# A nanobody against an archaeal methylmalonyl-CoA epimerase

The target is methylmalonyl-CoA epimerase from a Euryarchaeota archaeon, possibly one domain of the full protein. The site spans helical residues such as V63, R66 and R70, strand residues such as H76, R105 and F115, and loops carrying R59 and L125.

Target sequence: MIGPAHHVGIAVKRLEDGVVPYRALGFEPASMEDIPSEGVRAAFLLAGGVQIELLESLRPDGVIARFIERRGEGLHHLAFATDDIRTAMTRLQTGGLELVDTEPRRGAHGRLVAFVHPRTAHGVLIELVQESALSRKPATQRD

The binder is a 113-residue nanobody, numbered sequentially along its chain rather than by an antibody scheme.

Starting sequence: QVQLQESGGGLVQAGGSLRLSCAASGNFRRIFAMGWYRQAPGKEREFVAAIDLFDDSDYADSVKGRFTISRDNAKNTVYLQMNSLKPEDTAVYYCASFNYDYWGQGTQVTVSS

This is the structural model for those sequences.
């Protein structure tokens, strides 16, 4: 139902500094890019089946800058894959987690996402990601 | 592509209240915060209020205690409840995603004395 881990979004003041610990862990950025439509610069690093997404705000009033101002650099959100986002949302809500969304948000290419509020997740914003309807079987991964 | 649709502007007497709404649609997976700016004639656009997915909210000093920003998770909608309105609050109010480049068209709020 839920899994594997999908990606980790990490807020940093500067990408050049933010990548250093991950390089020391043995992960090189696949790319670094400005994404003005998202208000960020991003570095994407592959850690096996999990993408690490470092995010630097392009503007002092941006989302990442505001997050850092209130909460410091670090984990912004943790994402998990699911084959059935609506069932996953119901299960989590029944288990006492507070959802930010009552309906999935639409992403590009048929992707659906939903967020669990950090209040019931020890301060972590959790994202559920349902990839497109094409078969994805996390339990059959060999790598 | 995100679209932001504002509503709720209008003419109100000083001391009155209005509630603005901003509905988000489209590909907004990365919109982690939304809020409001305003622009009075002859002035630069200024920040009013913002709320993020952590329910952290920020307000301009000029509106603290009078304005309240909130989210309706079911409708992907952000609201600005404006109480104790003053003529100085007269402006075009813009909804914005703080990931940015998504802005609404603006809604006029006019506070008469």
């Amino acid at each position: 139902m839920i899994g594997p881990a999908h990606h980790v979004g990490i807020a940093v003041k500067r990408l050049e500094d933010g990548v250093v610990p991950y390089r020391a862990l043995g992960f090189e950025p696949a790319s670094m890019e400005d994404i003005p439509s998202e208000g960020v610069r991003a570095a994407f690093l592959l850690a096996g089946g999990v993408q690490i997404e470092l995010l630097e705000s392009l503007r002092p009033d941006g989302v990442i800058a505001r997050f850092i101002e209130r909460r410091g650099e670090g984990l912004h959100h943790l994402a998990f894959a699911t084959d059935d986002i609506r069932t996953a949302m119901t299960r989590l809500q029944t288990g006492g987690l507070e959802l930010v969304d009552t309906e999935p948000r639409r992403g590009a290419h048929g992707r659906l996402v939903a967020f669990v509020h950090p209040r019931t997740a020890h301060g972590v914003l959790i994202e559920l990601v349902q990839e497109s309807a094409l078969s994805r079987k996390p339990a059959t991964q060999r790598d | 592509q995100v679209q932001l649709q504002e509503s709720g502007g209008g003419l109100v007497q000083a001391g009155g209240s209005l509630r603005l709404s901003c509905a988000a649609s489209g590909n907004f997976r990365r919109i982690f915060a939304m809020g409001w700016y305003r622009q009075a004639p002859g002035k630069e656009r200024e920040f009013v209020a913002a709320i993020d997915l952590f329910d952290d909210s920020d307000y301009a000093d000029s509106v603290k205690g009078r304005f309240t920003i909130s989210r309706d998770n079911a409708k992907n909608t952000v609201y600005l409840q404006m109480n104790s309105l003053k003529p100085e609050d007269t402006a075009v109010y813009y909804c914005a995603s703080f990931n940015y480049d998504y802005w609404g068209q603006g809604t006029q709020v006019t506070v008469s004395s």

Every structure here is computed, and every statement about binding rests on prediction rather than measurement. Each round applies substitutions to the current lead, the best design so far, and is compared with it. The first lead is the starting design, which the modelling cannot place reliably on the target.

## The three CDR loops

Round 1 tries F28N/F32Y in CDR1 with D55L in CDR2, and predicted affinity is lower. The changes make two aromatic positions more polar and remove a negative charge. Neither design has a dependable pose, so contacts cannot explain the result.

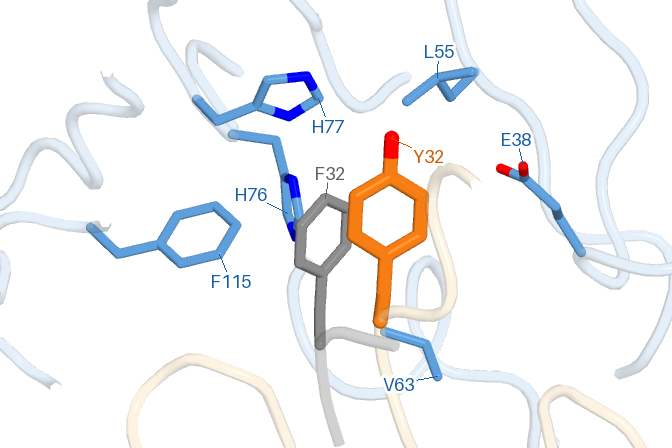
F32Y near target E38, V63, H76 and F115, with the old side chain gray, the new one orange and target residues blue. Only one of the repeated predictions is pictured each time, with dashes for its possible hydrogen bonds; the text counts only contacts that most of the models share.

Round 2, A33L/F54Q/N99L, also lowers predicted affinity. It adds hydrophobic bulk to CDR1 and CDR3 while replacing a CDR2 ring with an amide. The binder's position stays uncertain, and no single substitution can be blamed.

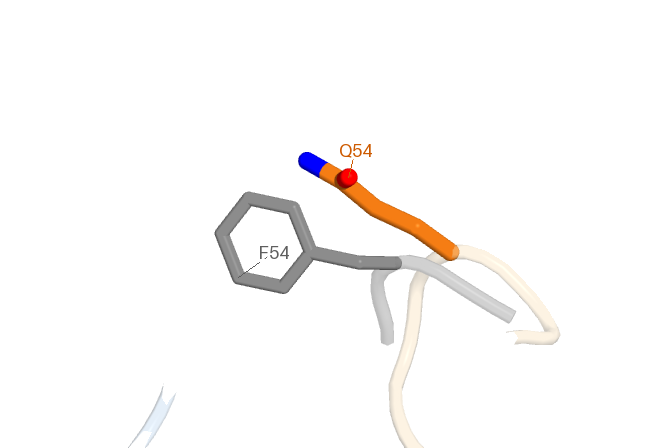
F54Q, with the old binder laid onto the new pose and no target residue near enough to draw.

With L53E/N99R in round 3, predicted affinity falls. CDR2 gains a negative charge and CDR3 a positive one, but there is still no trustworthy complex in which to judge them.

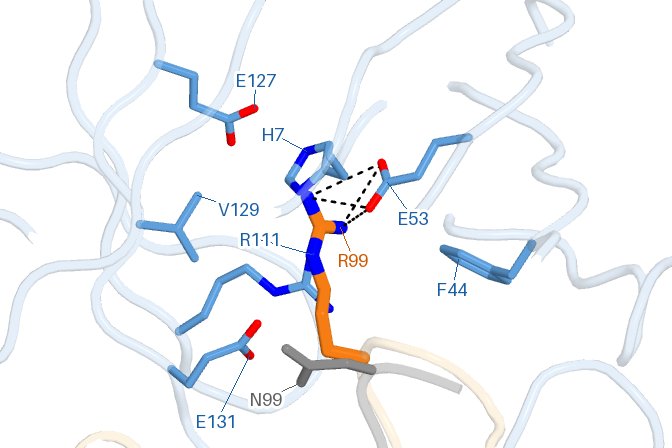
N99R near target H7, E53 and E127, with the old binder laid onto the new pose.

Round 4 brings F54L/Y100V/D101N and a lower predicted affinity. Two aromatic side chains become smaller aliphatic ones, and a CDR3 acid is neutralized. The pose remains unresolved, so the starting design stays the current lead.

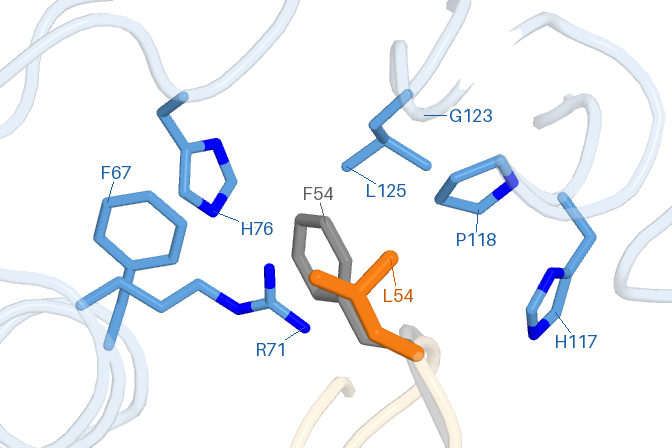
F54L near target F67, R71, H76 and L125.

Round 5 makes the single substitution Y100P, and predicted affinity is higher. The complex now has a credible pose, although this CDR3 proline only grazes target S37. So little contact does not explain the gain. Proline restricts the backbone and may favor a loop shape that suits the site, or losing the bulky tyrosine may matter. Y100P is carried forward.

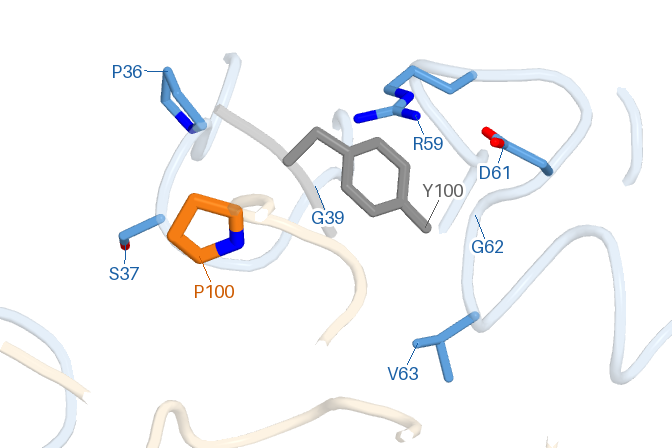
Y100P beside target S37, G39 and R59.

## CDR1 and the target's strands

In round 6, F28M/R30L makes predicted affinity much lower. In the current lead, binder F28 rests against target R105. Binder R30 forms salt bridges with target E53 and E127, hydrogen bonds to H7 and H77 and a backbone hydrogen bond with E38, and it lies against E38, V113 and F115. The variant has no reliable pose. Leucine cannot supply the charge or side-chain hydrogen bonds of arginine, a plausible cause, though F28M may contribute.

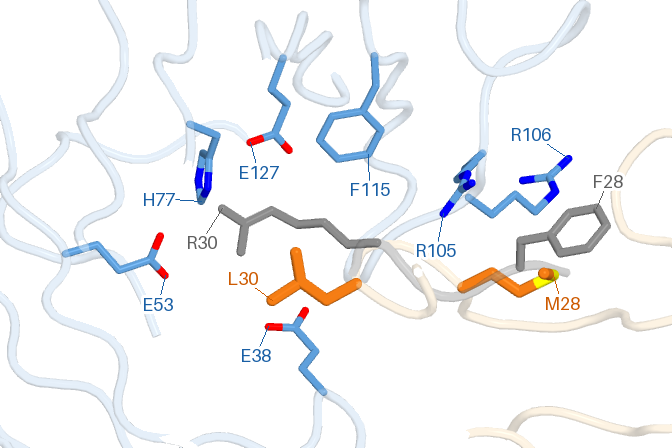
F28M/R30L with target E38, E53, H77, R105 and E127.

R30K/N99H, in round 7, gives a large drop in predicted affinity. The pose again becomes uncertain, leaving no evidence for the network around binder position 30 or the contact that binder N99 made with target G39. Lysine keeps the charge but lacks arginine's flat guanidinium group, which can bond to several partners at once. That may matter here, but the histidine's effect cannot be separated.

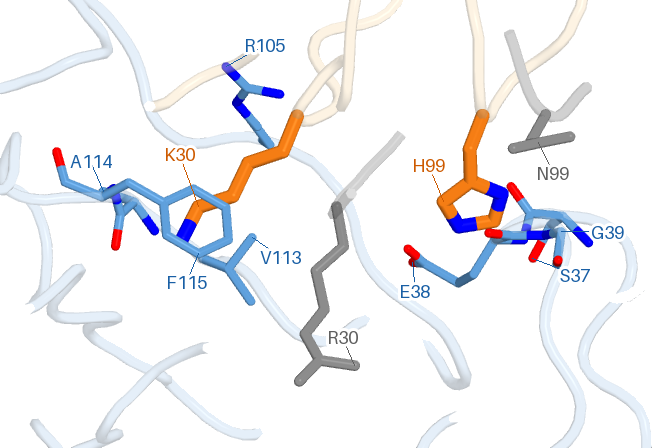
R30K/N99H near target E38, G39 and F115, with the variant laid onto the earlier design's pose.

## The arginine-rich helix and its neighbors

Round 8 tests A33V/D52R/D56N, and predicted affinity is far lower. In the current lead, binder A33 just reaches target V63, binder D52 pairs with target R70, and binder D56 pairs with both R70 and R71. The variant cannot be placed reliably. Removing two acids and adding an arginine opposite this positive helix probably works against binding.

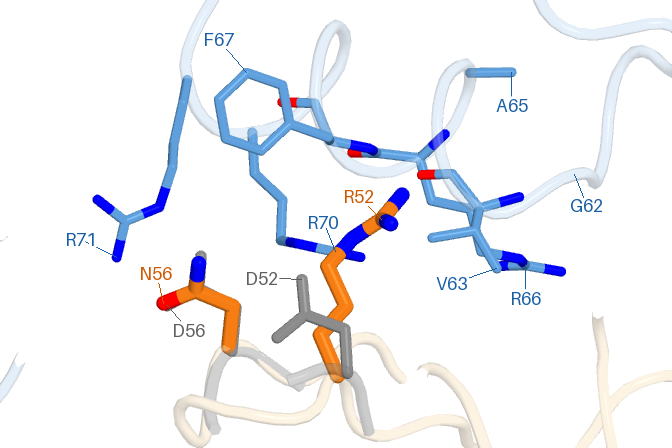
D52R/D56N near target R66, R70 and R71, with the variant laid onto the earlier design's pose.

Round 9 introduces D58F/N99D, and predicted affinity is much higher. In CDR2, position 58 trades salt bridges with target R66 and R70 for packing against both, as an aromatic ring can do along an arginine side chain. In CDR3, position 99 previously leaned on target G39. As aspartate it lies against target R59, makes a backbone hydrogen bond with it, and hydrogen bonds to the backbone of V63.

Binder S57 also gains a backbone hydrogen bond with target R70, while binder D52 and D56 lose their salt bridges to that arginine and binder R30 stops packing against target E127. Giving up salt bridges is therefore compatible with a large predicted gain. Both substitutions join the current lead.

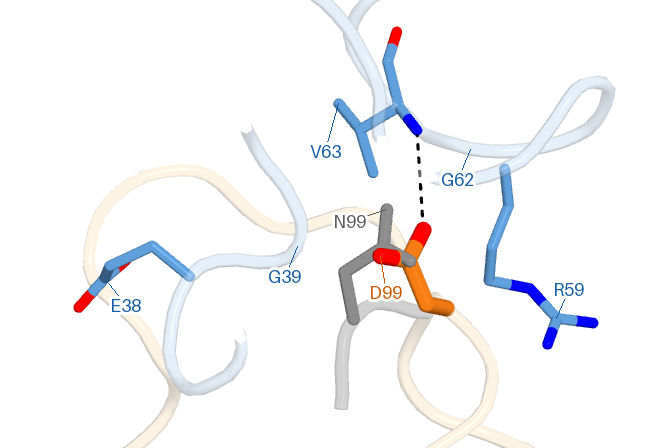
N99D among target E38, G39, R59 and V63.

## The surface around target V63 and F115

Round 10 applies A33L/L53I/F98V and raises predicted affinity. Binder L33 packs against target V63 and R66, where alanine had only brushed V63. Binder I53 keeps leucine's contacts with target F115 and L125 and adds V100. Binder V98, like the phenylalanine before it, makes only light contact.

Nearby, binder F32 settles against target V63 and H76, and binder I31 gains a backbone hydrogen bond with target R105. Binder N27 loses its bond to the backbone of target R106, and binder R29 and R30 lose contacts with target E38. Fuller hydrophobic packing may explain the gain, and all three substitutions are kept. A33L was also part of round 2, so its value may depend on the rest of the binder.

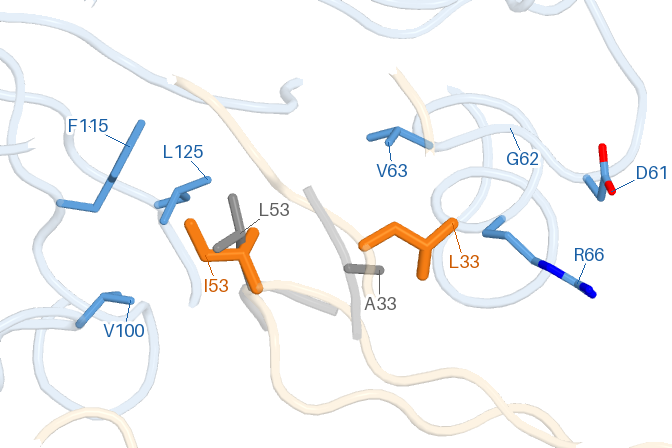
A33L/L53I with target V63, R66, V100, F115 and L125.

For F32L/D99S/P100G in round 11, predicted affinity is far lower. Binder L32 still meets target V63 and F115 but no longer H76. In the current lead, binder D99 forms a salt bridge with target R59 and a hydrogen bond to the V63 backbone, and serine keeps neither. Glycine at binder position 100 has no stable contact and probably loosens the loop. The binder's R30 salt bridge to target E127 and I31 bond to target R105 also go. New contacts with target D61 and G62 do not compensate, and the loss cannot be assigned to one substitution.

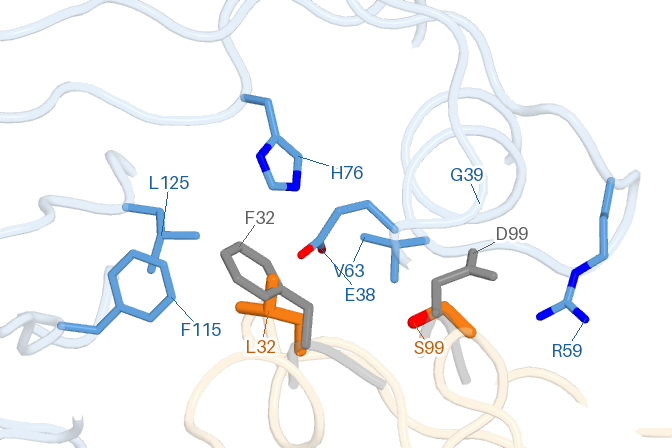
F32L/D99S with target R59, V63, H76 and F115.

Predicted affinity under F32I/L33F, in round 12, drops sharply. Binder F32 had packed against target V63, H76 and F115, whereas isoleucine only skims V63 and R105. Binder F33 retains leucine's partners, target V63 and R66, and binder R30 gains a salt bridge with target E38. The lost packing at position 32 is the likelier cause, though it is not tested alone.

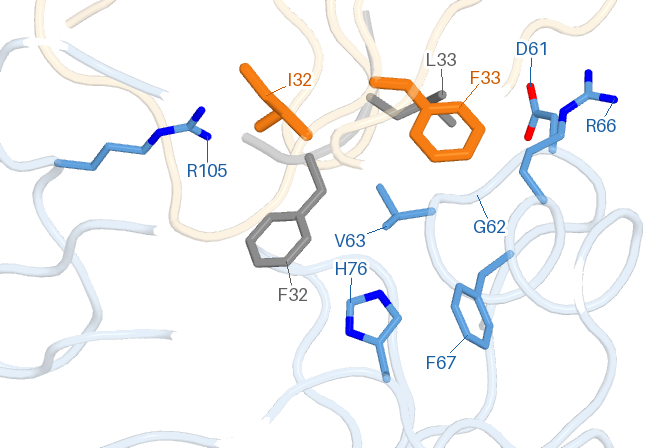
F32I/L33F with target V63, R66, F67 and H76.

Round 13 combines R29F/L33A/F54W, with a much lower predicted affinity. Binder F29 packs against target R106, G107, R111 and V113, where arginine made only glancing contact. Binder W54 meets the same target residues as phenylalanine: F67, R71, H76, P118 and L125. Alanine at binder position 33 loses target R66 and scarcely reaches V63. That loss may contribute, and tryptophan may fit less well, but with several contacts gained elsewhere the size of the drop is not readily explained.

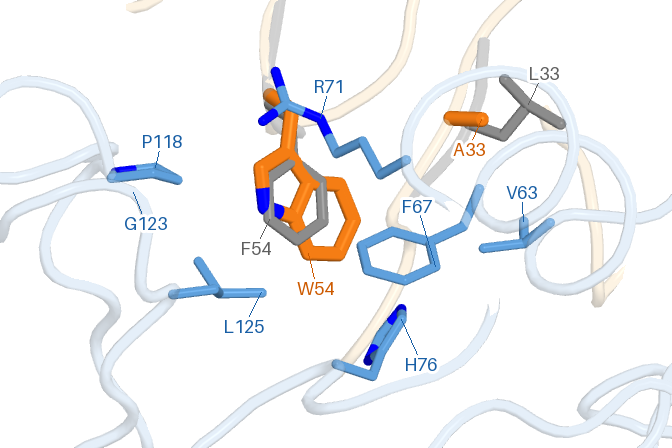
L33A/F54W with target V63, F67, R71, P118 and L125.

## Side chains facing target R66

Round 14 reverts one position with F58D, and predicted affinity is lower. The ring had covered target R66, E69 and R70. Aspartate restores salt bridges with both arginines but packs only against R70, and binder I31 loses its backbone bond with target R105. This isolated change favors phenylalanine, perhaps because exposed salt bridges gain little over contact with water, while a ring buries more surface.

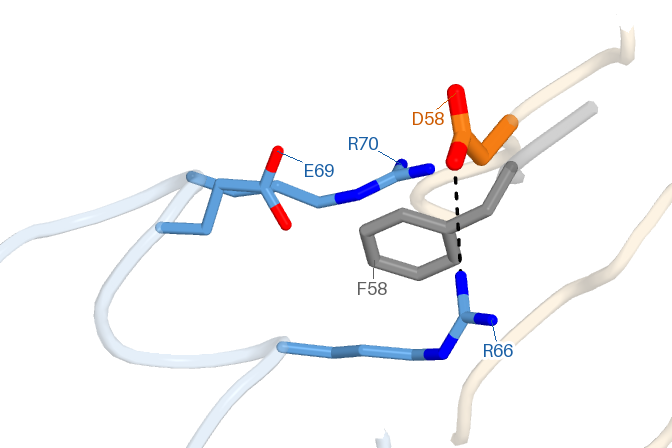
F58D beside target R66, E69 and R70.

L33Q alone, in round 15, lowers predicted affinity. Leucine's packing against target V63 and R66 gives way to faint contact with D61, G62, V63 and R66. Glutamine is similar in size but polar, which suggests that this spot prefers a nonpolar side chain.

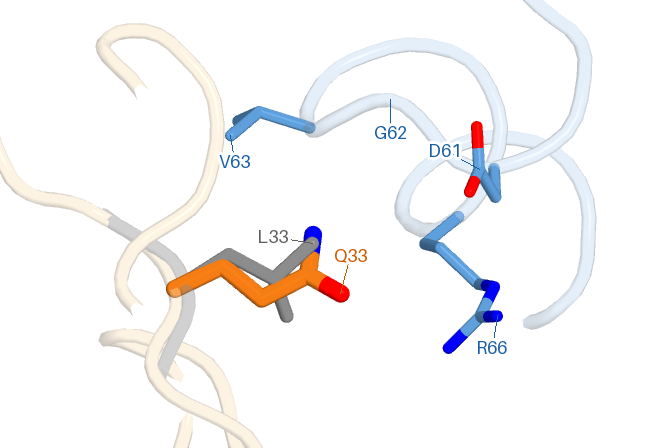
L33Q beside target D61, G62, V63 and R66.

## The whole interface

The best design is the one from round 10, carrying A33L/L53I/D58F/F98V/N99D/Y100P. Its modelled interface is confident, and its predicted affinity is far higher than that of the start.

Final sequence: QVQLQESGGGLVQAGGSLRLSCAASGNFRRIFLMGWYRQAPGKEREFVAAIDIFDDSFYADSVKGRFTISRDNAKNTVYLQMNSLKPEDTAVYYCASVDPDYWGQGTQVTVSS

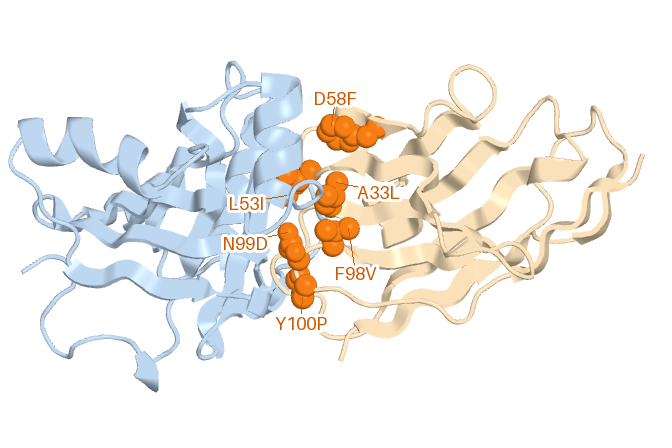
The final complex, with the target pale blue, the binder pale orange and side chains that differ from the start shown as orange spheres.

## What this target wants

The predictions favor a hydrophobic center. Binder F32 covers target V63, H76 and F115, binder I53 meets V100, F115 and L125, and binder F54 sits among F67, R71, H76, P118 and L125. Single substitutions give the clearest support to leucine at binder position 33, against target V63 and R66, to phenylalanine at 58, across target R66, E69 and R70, and to proline at 100, which may act through loop shape.

Around that center, the modelled interface uses matched charges. Binder R30 engages target H77 and E127, binder D55 and D56 pair with target R119 and R71 respectively, and binder D99 and D101 both pair with target R59. These preferences are less certain, because none of those positions is changed alone.

The predictions disfavor glutamine at binder position 33 and aspartate at 58, even though that acid forms salt bridges. With the caution due to combined substitutions, they also argue against replacing binder R30, F32 or F54, removing the acid at 99, or turning positive charge toward the target's arginine-rich helix.